# Side-chain changes in a minibinder against a phage head morphogenesis domain

The starting design is a helical, 75-residue minibinder modelled against a phage head morphogenesis domain-containing protein from Eubacteriales.

Target sequence: MIGIRNFDEVNDFVENKRSIDFEKYFGDMDLSEEDKKKRIELAKKMEESFLIVIALLFSMQEYGTVDFEFVRSQFIYQYRSAIAGAVALDDYMENYIQSLSYDFIEATQNNPDDPYYVSPDRAKYMAENESNTSLNHQDFMDAIAAGFTLKKWVDIRDKRERKDHREVGGTIKPITEPFLVGDSVMDYPKDTSYGASASQIVNCRCSIKYM

Starting design: MLSKKQIKKFEEDLDELIDYIKELIKESGDNKKMKKELKSLLKRAKKLRDNIKKKSMQQVLLIVAEIVVKILLAI

The two are predicted to dock like this:
């Protein structure tokens, strides 16, 4: 059977590490326990959603021809389904998901011989980053709606922290004023609305304190 | 539209998937949550098996992907 054979070895990896790995990923972030749990719970939903997209992509490759527009439409649908009830589907999120869907397909097409791009590890990686990105946006919108006026960038301060993120750490700005993180502009960690470079976004676990 | 050959292949592959889910249900023992989920997935697989002729290649592969992922997460 097509889908099962290709997931057996890697599903054992994902199943054994699923909850513990997300707890490790978010555990040392400077967030409340409630906010960490939100990220862990959304990451689990997103992992399932991205696994479906990845399994579809793999199966289409095995059956001969990949319908990339169909895969892209499923990426959008699965992302929207995963965030339902946790992150509002506002104009920013709609545009972000649309743009990300094209990036997902482009990366896949540019790496046709790399098994990573049809692997469960890709789904986990995306779930870790996307649960954080989408909830960072929701937190920003919630803070504005609640009448907060200031925001503070809180860097993670571990050995792998980027220099530019350490330099912005502790900075307090009006909530409406973006941070300058190296050459990238962001309202919050992983914000792409100003065209931030991937080098400043990928695996960022910085957080914001609103006041 | 699926060809006659494609329909036959999907029928064989889905019969194998259905038998696999039945085996997992048998092996689930006293785990009521897993057994309930696997029975739901069995129903979905049987429904797809009976409706292949009404579906495109993409639709069949999507439904199979959904079923397989949910099996893997249930066990």
């Amino acid at each position: 059977m097509i889908g099962i054979r290709n997931f057996d070895e890697v599903n054992d990896f994902v199943e054994n590490k699923r909850s513990i790995d997300f707890e490790k990923y978010f555990g040392d972030m400077d967030l409340s326990e409630e906010d960490k749990k939100k990220r862990i719970e959304l990451a689990k939903k997103m992992e399932e959603s991205f696994l479906i997209v990845i399994a579809l992509l793999f199966s289409m490759q095995e059956y001969g021809t990949v319908d990339f527009e169909f895969v892209r439409s499923q990426f959008i649908y699965q992302y929207r389904s995963a965030i339902a009830g946790a992150v509002a589907l506002d104009d920013y999120m709609e545009n972000y998901i649309q743009s990300l869907s094209y990036d997902f397909i482009e990366a896949t097409q540019n790496n046709p011989d790399d098994p990573y791009y049809v692997s469960p590890d890709r789904a986990k990686y995306m779930a870790e980053n996307e649960s954080n990105t989408s909830l960072n946006h929701q937190d920003f919108m919630d803070a504005i709606a609640a009448g907060f006026t200031l925001k503070k960038w809180v860097d993670i301060r571990d050995k792998r922290e980027r220099k530019d993120h350490r330099e912005v750490g502790g900075t307090i700005k009006p909530i409406t004023e973006p941070f300058l993180v190296g050459d990238s502009v962001m309202d919050y960690p992983k914000d792409t609305s100003y065209g931030a470079s991937a080098s400043q976004i990928v695996n960022c676990r910085c957080s914001i304190k609103y006041m | 539209m699926l060809s006659k050959k494609q329909i036959k292949k999907f029928e064989e592959d889905l019969d194998e998937l259905i038998d696999y889910i039945k085996e997992l249900i048998k092996e689930s023992g006293d785990n009521k949550k897993m057994k309930k989920e696997l029975k739901s997935l069995l129903k979905r697989a049987k429904k797809l098996r009976d409706n292949i002729k009404k579906k495109s290649m993409q639709q069949v592969l999507l439904i199979v992907a959904e079923i397989v992922v949910k099996i893997l997460l249930a066990i």

Binder helix 3 lies along target residues including Glu48, Leu51, Ile52, Ala55, Leu56, Met60 and Phe70, and hydrogen-bonds to target Asp67. Binder helix 1 meets the target's Tyr63 and N-terminus. All structures and effects on binding come from computation, not experiment.

Each candidate is built on, and compared with, the current lead, initially the starting design. Changes always refer to the binder.

## 1. p.Leu62Gly and p.Glu66Arg

In helix 3, Leu62 rests against target Leu56, Phe70 and Gln74, and Glu66 against target Ile52. The candidate ranks lower. The binder shifts and Arg66 hydrogen-bonds to target Gln74, but Gly62 only grazes target Leu56. Lost hydrophobic contact may outweigh the new bond.

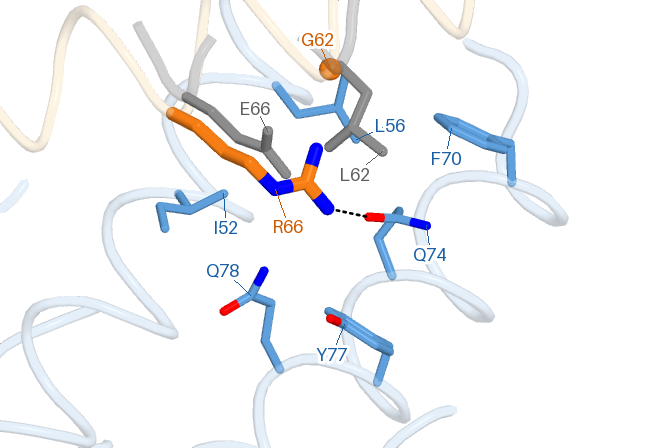
Changes p.Leu62Gly and p.Glu66Arg near target Ile52, Leu56, Phe70 and Gln74, with old side chains gray, new ones orange and target residues blue. In every panel, a dashed line is a polar contact in that particular model; the text counts only contacts that most of the models share.

## 2. p.Gln58Asn and p.Leu72Val

Gln58 hydrogen-bonds to target Asp67 beside Met60 and Phe70; further along helix 3, Leu72 touches target Phe7 and Asn11. Predicted affinity rises, making this the current lead. Asn58 keeps the Asp67 bond and Phe70 contact, while Val72 meets target Phe13 and Val14. Either shorter side chain may fit more comfortably.

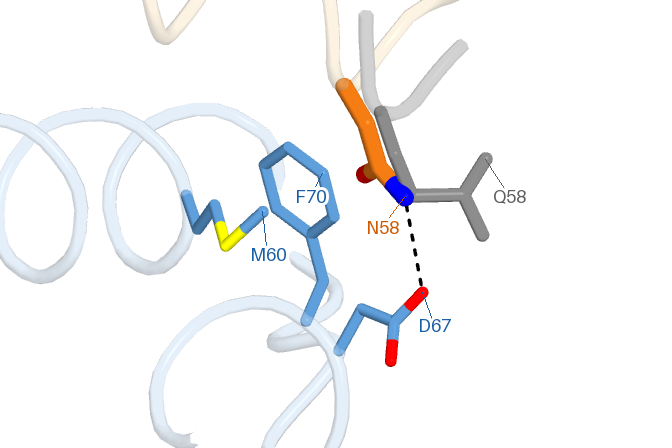
Change p.Gln58Asn beside target Met60, Asp67 and Phe70.

## 3. p.Leu17Lys and p.Val69Arg

Leu17, in helix 1, just brushes target Ile4; Val69, in helix 3, sits against target Leu51 and Ile52. This candidate scores far below the current lead. Both new residues hydrogen-bond to target backbone, but binder Lys70 loses its salt bridge to target Glu48, and binder Leu62 leaves target Leu56 and Phe70. A long, charged arginine probably suits this hydrophobic patch poorly.

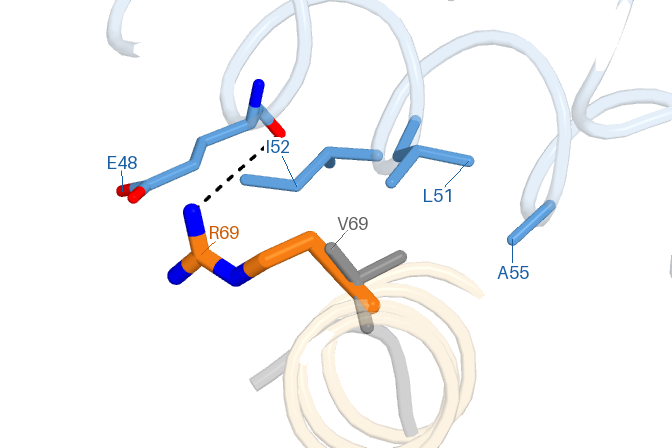
Change p.Val69Arg among target Glu48, Leu51, Ile52 and Ala55.

## 4. p.Asn58Tyr and p.Val72Ile

Asn58 bonds to target Asp67, and Val72 contacts target Phe13 and Val14. The modelled interaction gets much weaker. Tyr58 lies against target Met60, Asp67 and Phe70 without a hydrogen bond, and Ile72 retains only Phe13. Covering the carboxylate without bonding to it is a plausible cost.

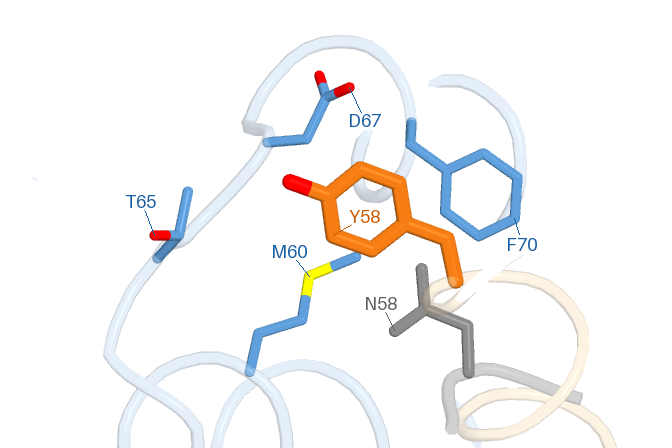
Change p.Asn58Tyr near target Met60, Asp67 and Phe70.

## 5. p.Glu16Gly and p.Leu62Arg

Glu16, in helix 1, touches target Ile4, while Leu62 spans target Leu56, Phe70 and Gln74. Predicted affinity falls. Gly16 has no stable contact, and Arg62 keeps Phe70 and Gln74 but misses Leu56. Charge on a hydrophobic surface may be responsible, as may glycine's tendency to loosen helices.

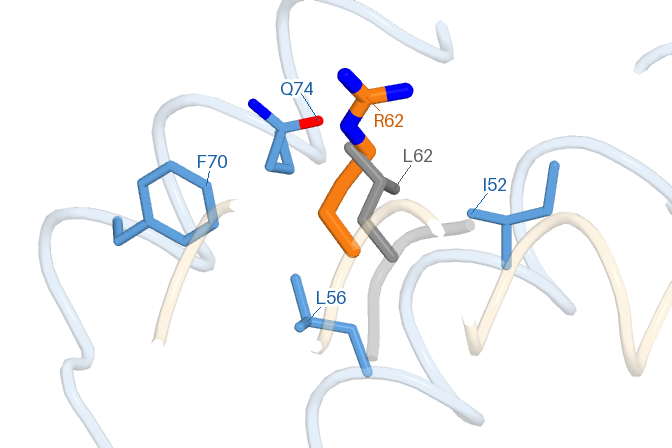
Change p.Leu62Arg near target Leu56, Phe70 and Gln74.

## 6. p.Glu16Gln and p.Asn58Leu

Glu16 lies against target Ile4, and Asn58 pairs with target Asp67. The candidate ranks much lower. Gln16 preserves its contact, whereas Leu58 touches target Met60, Asp67 and Phe70 but has no polar group to offer. The missing hydrogen bond is again a likely cause.

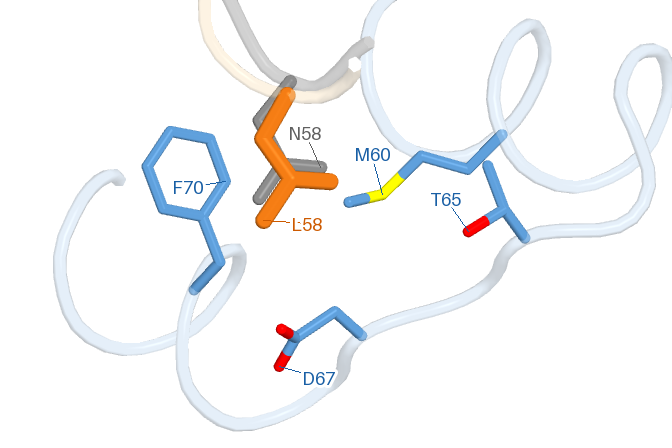
Change p.Asn58Leu beside target Met60, Asp67 and Phe70.

## 7. p.Ala65Leu and p.Leu73Tyr

In helix 3, Ala65 faces target Ala55 and Leu56, and Leu73 touches target Glu48. Together the changes score far below the current lead. Tyr73 reaches target Val14 and Arg18 and bonds to the Glu48 backbone. Leu65 keeps alanine's partners, but binder Leu62 loses target Leu56, suggesting that added bulk holds the helices apart.

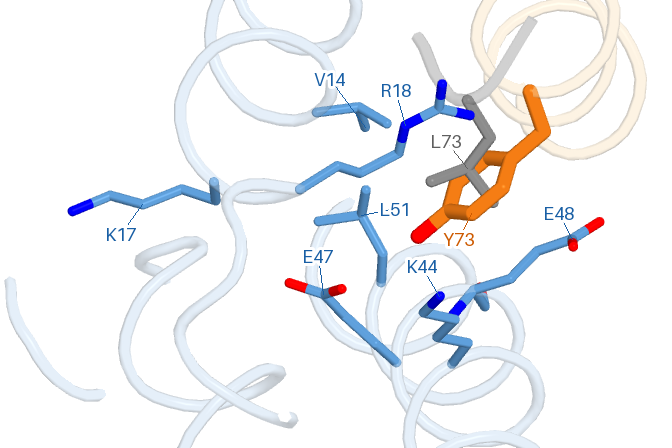
Change p.Leu73Tyr near target Val14, Arg18 and Glu48.

## 8. p.Leu61Phe and p.Glu66Gln

Leu61, in helix 3, contacts target Ser59, Met60 and Tyr63; Glu66 contacts target Ile52. Predicted affinity is essentially unchanged, and the current lead stays. Both replacements keep the same partners, suggesting that position 61 accepts an aromatic ring and position 66 need not be charged.

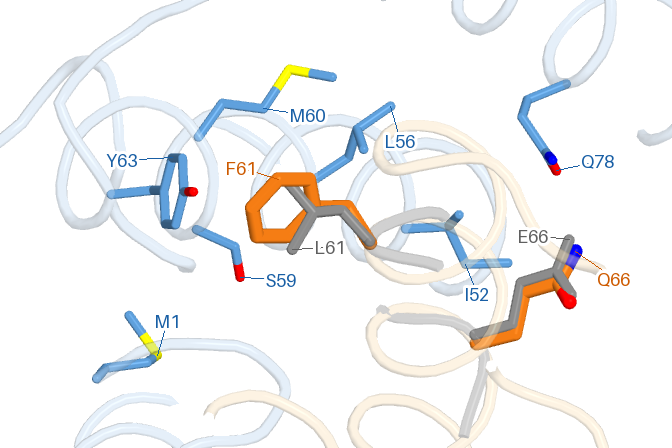
Changes p.Leu61Phe and p.Glu66Gln near target Ile52, Ser59, Met60 and Tyr63.

## 9. p.Ala65Gly and p.Val69Tyr

Ala65 rests on target Ala55 and Leu56, and Val69 on target Leu51 and Ile52. Predicted affinity falls sharply. Gly65 makes only glancing contact. Tyr69 extends to target Val10, Phe58 and Pro120 and bonds to the target Val118 backbone, while the binder's salt bridge to target Glu48 disappears. Both the lost methyl group and the bulky ring may disturb the helix's seating.

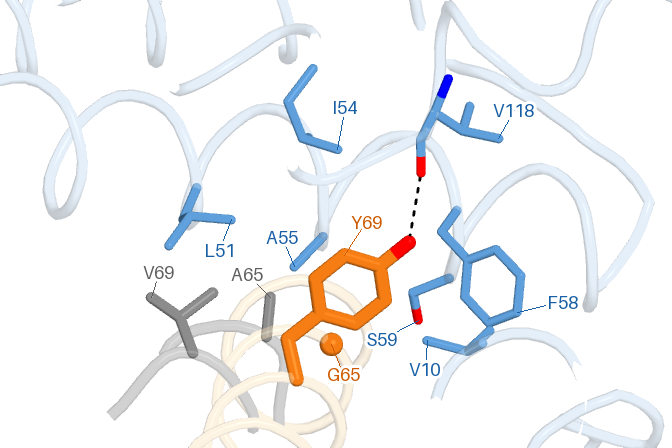
Changes p.Ala65Gly and p.Val69Tyr near target Val10, Leu51, Ala55, Phe58 and Val118.

## 10. p.Lys4Glu and p.Val69Ser

Lys4, in helix 1, makes no lasting target contact; Val69 touches target Leu51 and Ile52. The candidate ranks higher and becomes the current lead. Glu4 remains off the interface, and Ser69 keeps valine's partners. The binder shifts, losing its salt bridge to target Glu48, while binder Tyr20 meets target Arg5 and hydrogen-bonds to target Asp8. The smaller serine may permit this arrangement, though Glu4 could also contribute.

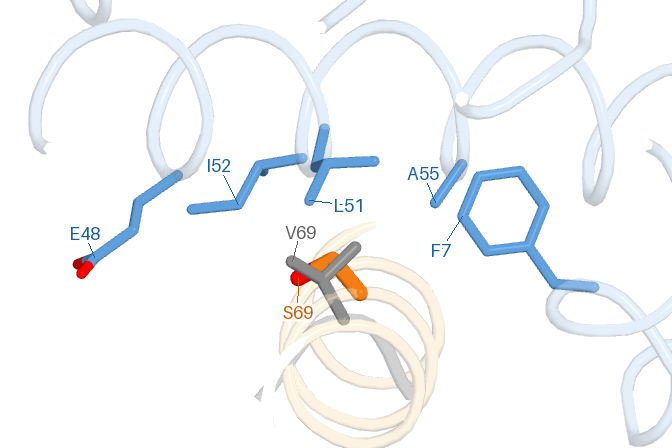
Change p.Val69Ser near target Leu51, Ile52 and Ala55.

## 11. p.Tyr20Phe and p.Ile71Ala

Tyr20 now contacts target Arg5 and bonds to target Asp8, which Ile71 of helix 3 also touches. The modelled interaction becomes far weaker. Phe20, lacking the hydroxyl, lies instead against target Met1, Phe7 and Val10, and Ala71 has no stable partner. Binder Val68 and Val72 both lose target Phe7. The original pair probably helps position the target's N-terminal region.

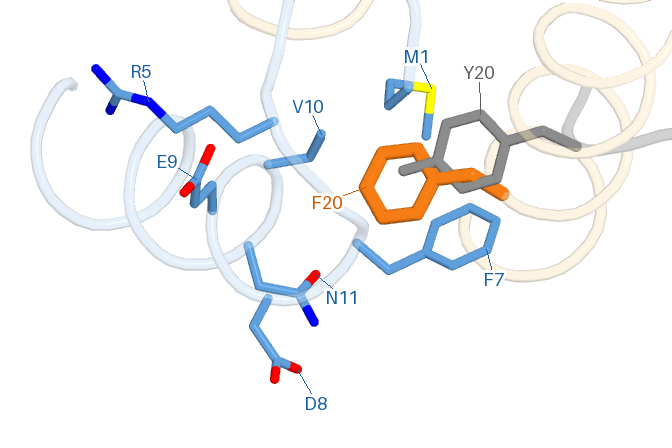
Change p.Tyr20Phe near target Met1, Arg5, Phe7, Asp8 and Val10.

## 12. p.Phe10Tyr and p.Glu16Asp

In helix 1, Phe10 leans on target Tyr63, and Glu16 only skims target Arg5. This candidate scores below the current lead. Tyr10 keeps Tyr63 and adds target Ile2, Asp16 stays peripheral, and the salt bridge to target Glu48 returns. These contacts do not explain the decline.

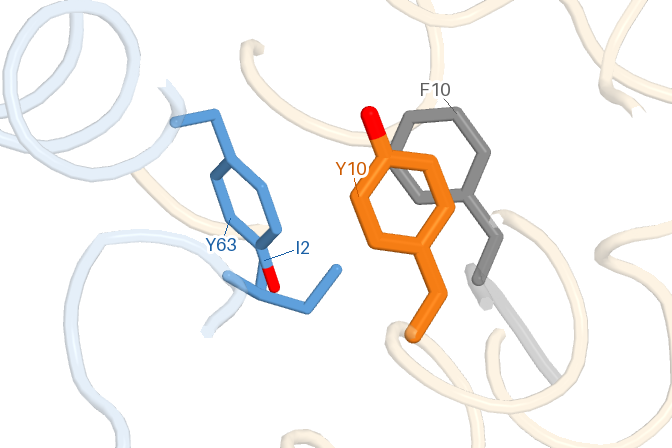
Change p.Phe10Tyr beside target Ile2 and Tyr63.

## 13. p.Asn58Asp and p.Ser69Val

Asn58 bonds to target Asp67, and Ser69 sits against target Leu51 and Ile52. Predicted affinity falls. Asp58 replaces the hydrogen bond with a negative charge close to Asp67, probably causing repulsion. Val69 keeps serine's partners, but the binder shifts and its Tyr20 leaves target Arg5 and Asp8, so either change may matter.

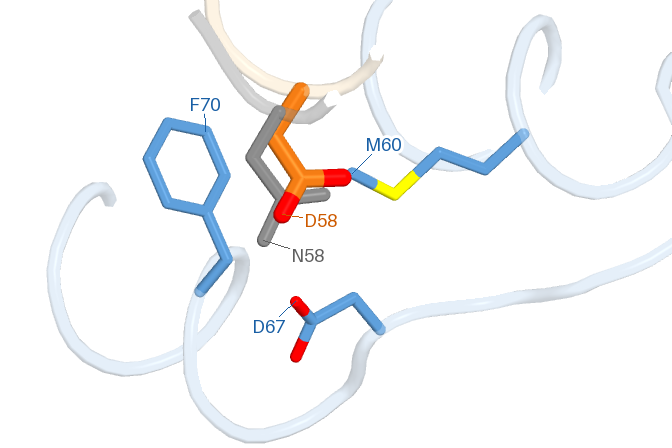
Change p.Asn58Asp near target Met60, Asp67 and Phe70.

## 14. p.Asp13Pro and p.Ala65Gln

Asp13, in helix 1, touches target Ile4 and hydrogen-bonds to target Tyr63; Ala65 faces target Ala55 and Leu56. The candidate ranks far lower. Its placement is too uncertain to assign new contacts. Proline could distort helix 1, and glutamine could crowd a close approach between helices.

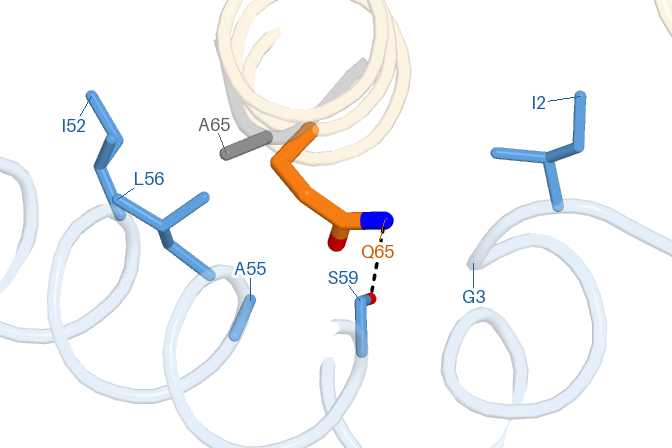
Change p.Ala65Gln near target Ala55, Leu56 and Ser59.

## 15. p.Glu16Asp and p.Asn58Ser

Glu16 grazes target Arg5, while Asn58 engages target Asp67 and Phe70. The modelled interaction weakens greatly. Asp16 has no consistent contact, and Ser58 keeps only Phe70, apparently too short to reach Asp67. The binder shifts, and its Tyr20 loses target Arg5 and Asp8 even with Ser69 present.

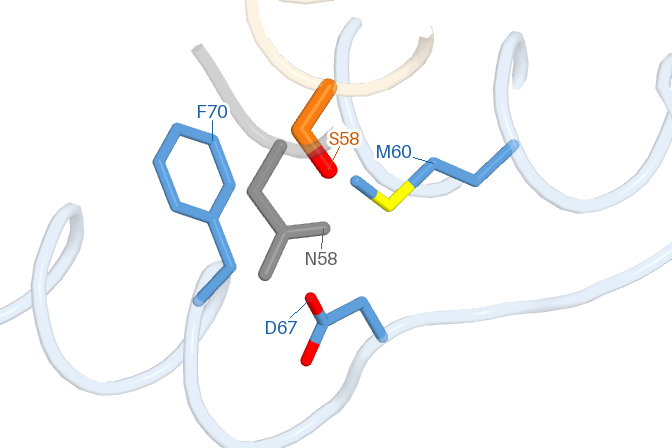
Change p.Asn58Ser beside target Met60, Asp67 and Phe70.

## 16. p.Glu66Asp and p.Ser69His

Glu66 and Ser69 both touch target Ile52, with Ser69 also meeting target Leu51. The pair scores far below the current lead. Asp66 scarcely reaches Ile52. His69 keeps both partners, but binder Val72 loses target Leu51 and Pro120, suggesting that the ring props up this end of helix 3.

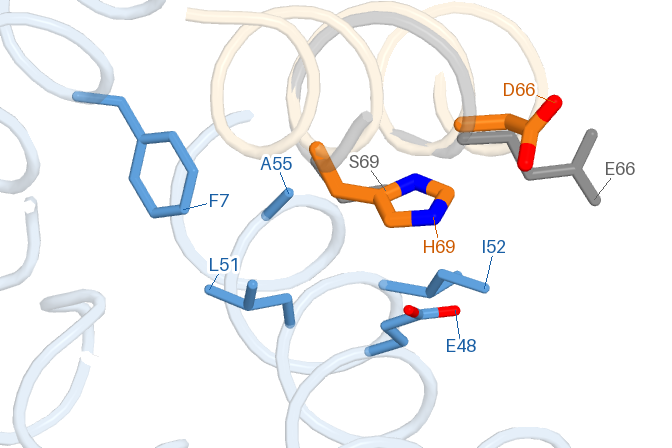
Changes p.Glu66Asp and p.Ser69His near target Leu51, Ile52 and Ala55.

## Final design

Candidate 10 is the best overall, carrying p.Lys4Glu, p.Gln58Asn, p.Val69Ser and p.Leu72Val. It ranks far higher than the starting design, and its interface is predicted with confidence.

Final sequence: MLSEKQIKKFEEDLDELIDYIKELIKESGDNKKMKKELKSLLKRAKKLRDNIKKKSMNQVLLIVAEIVSKIVLAI

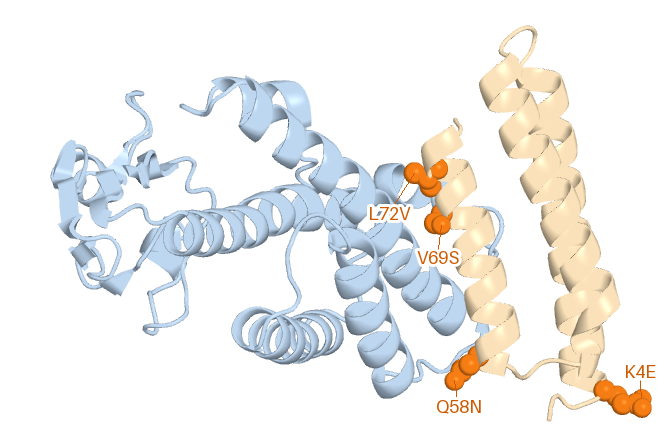
The final complex, with the target pale blue, the binder pale orange and side chains differing from the start as orange spheres.

## What the predictions favor

Changes come in pairs, so individual preferences remain inferences. Binder helix 3 carries most of the interface. The predictions favor asparagine at 58 to bond with target Asp67, leucine or phenylalanine at 61 against target Met60 and Tyr63, and leucine at 62 against target Phe70. Small residues suit the stretch facing target Leu51 to Leu56: alanine at 65 and serine at 69. Glutamate or glutamine serves at 66, while Val68, Ile71 and Val72 cover target Phe7 and Asp8.

In binder helix 1, the predictions support keeping Phe10 and Asp13 against target Tyr63, and Tyr20 bonded to target Asp8. They disfavor bulk at 65 or 69, glycine at 62 or 65, arginine at 62, proline at 13, and residues at 58 that lose the bond to target Asp67. Extra contacts from large side chains do not by themselves raise predicted affinity.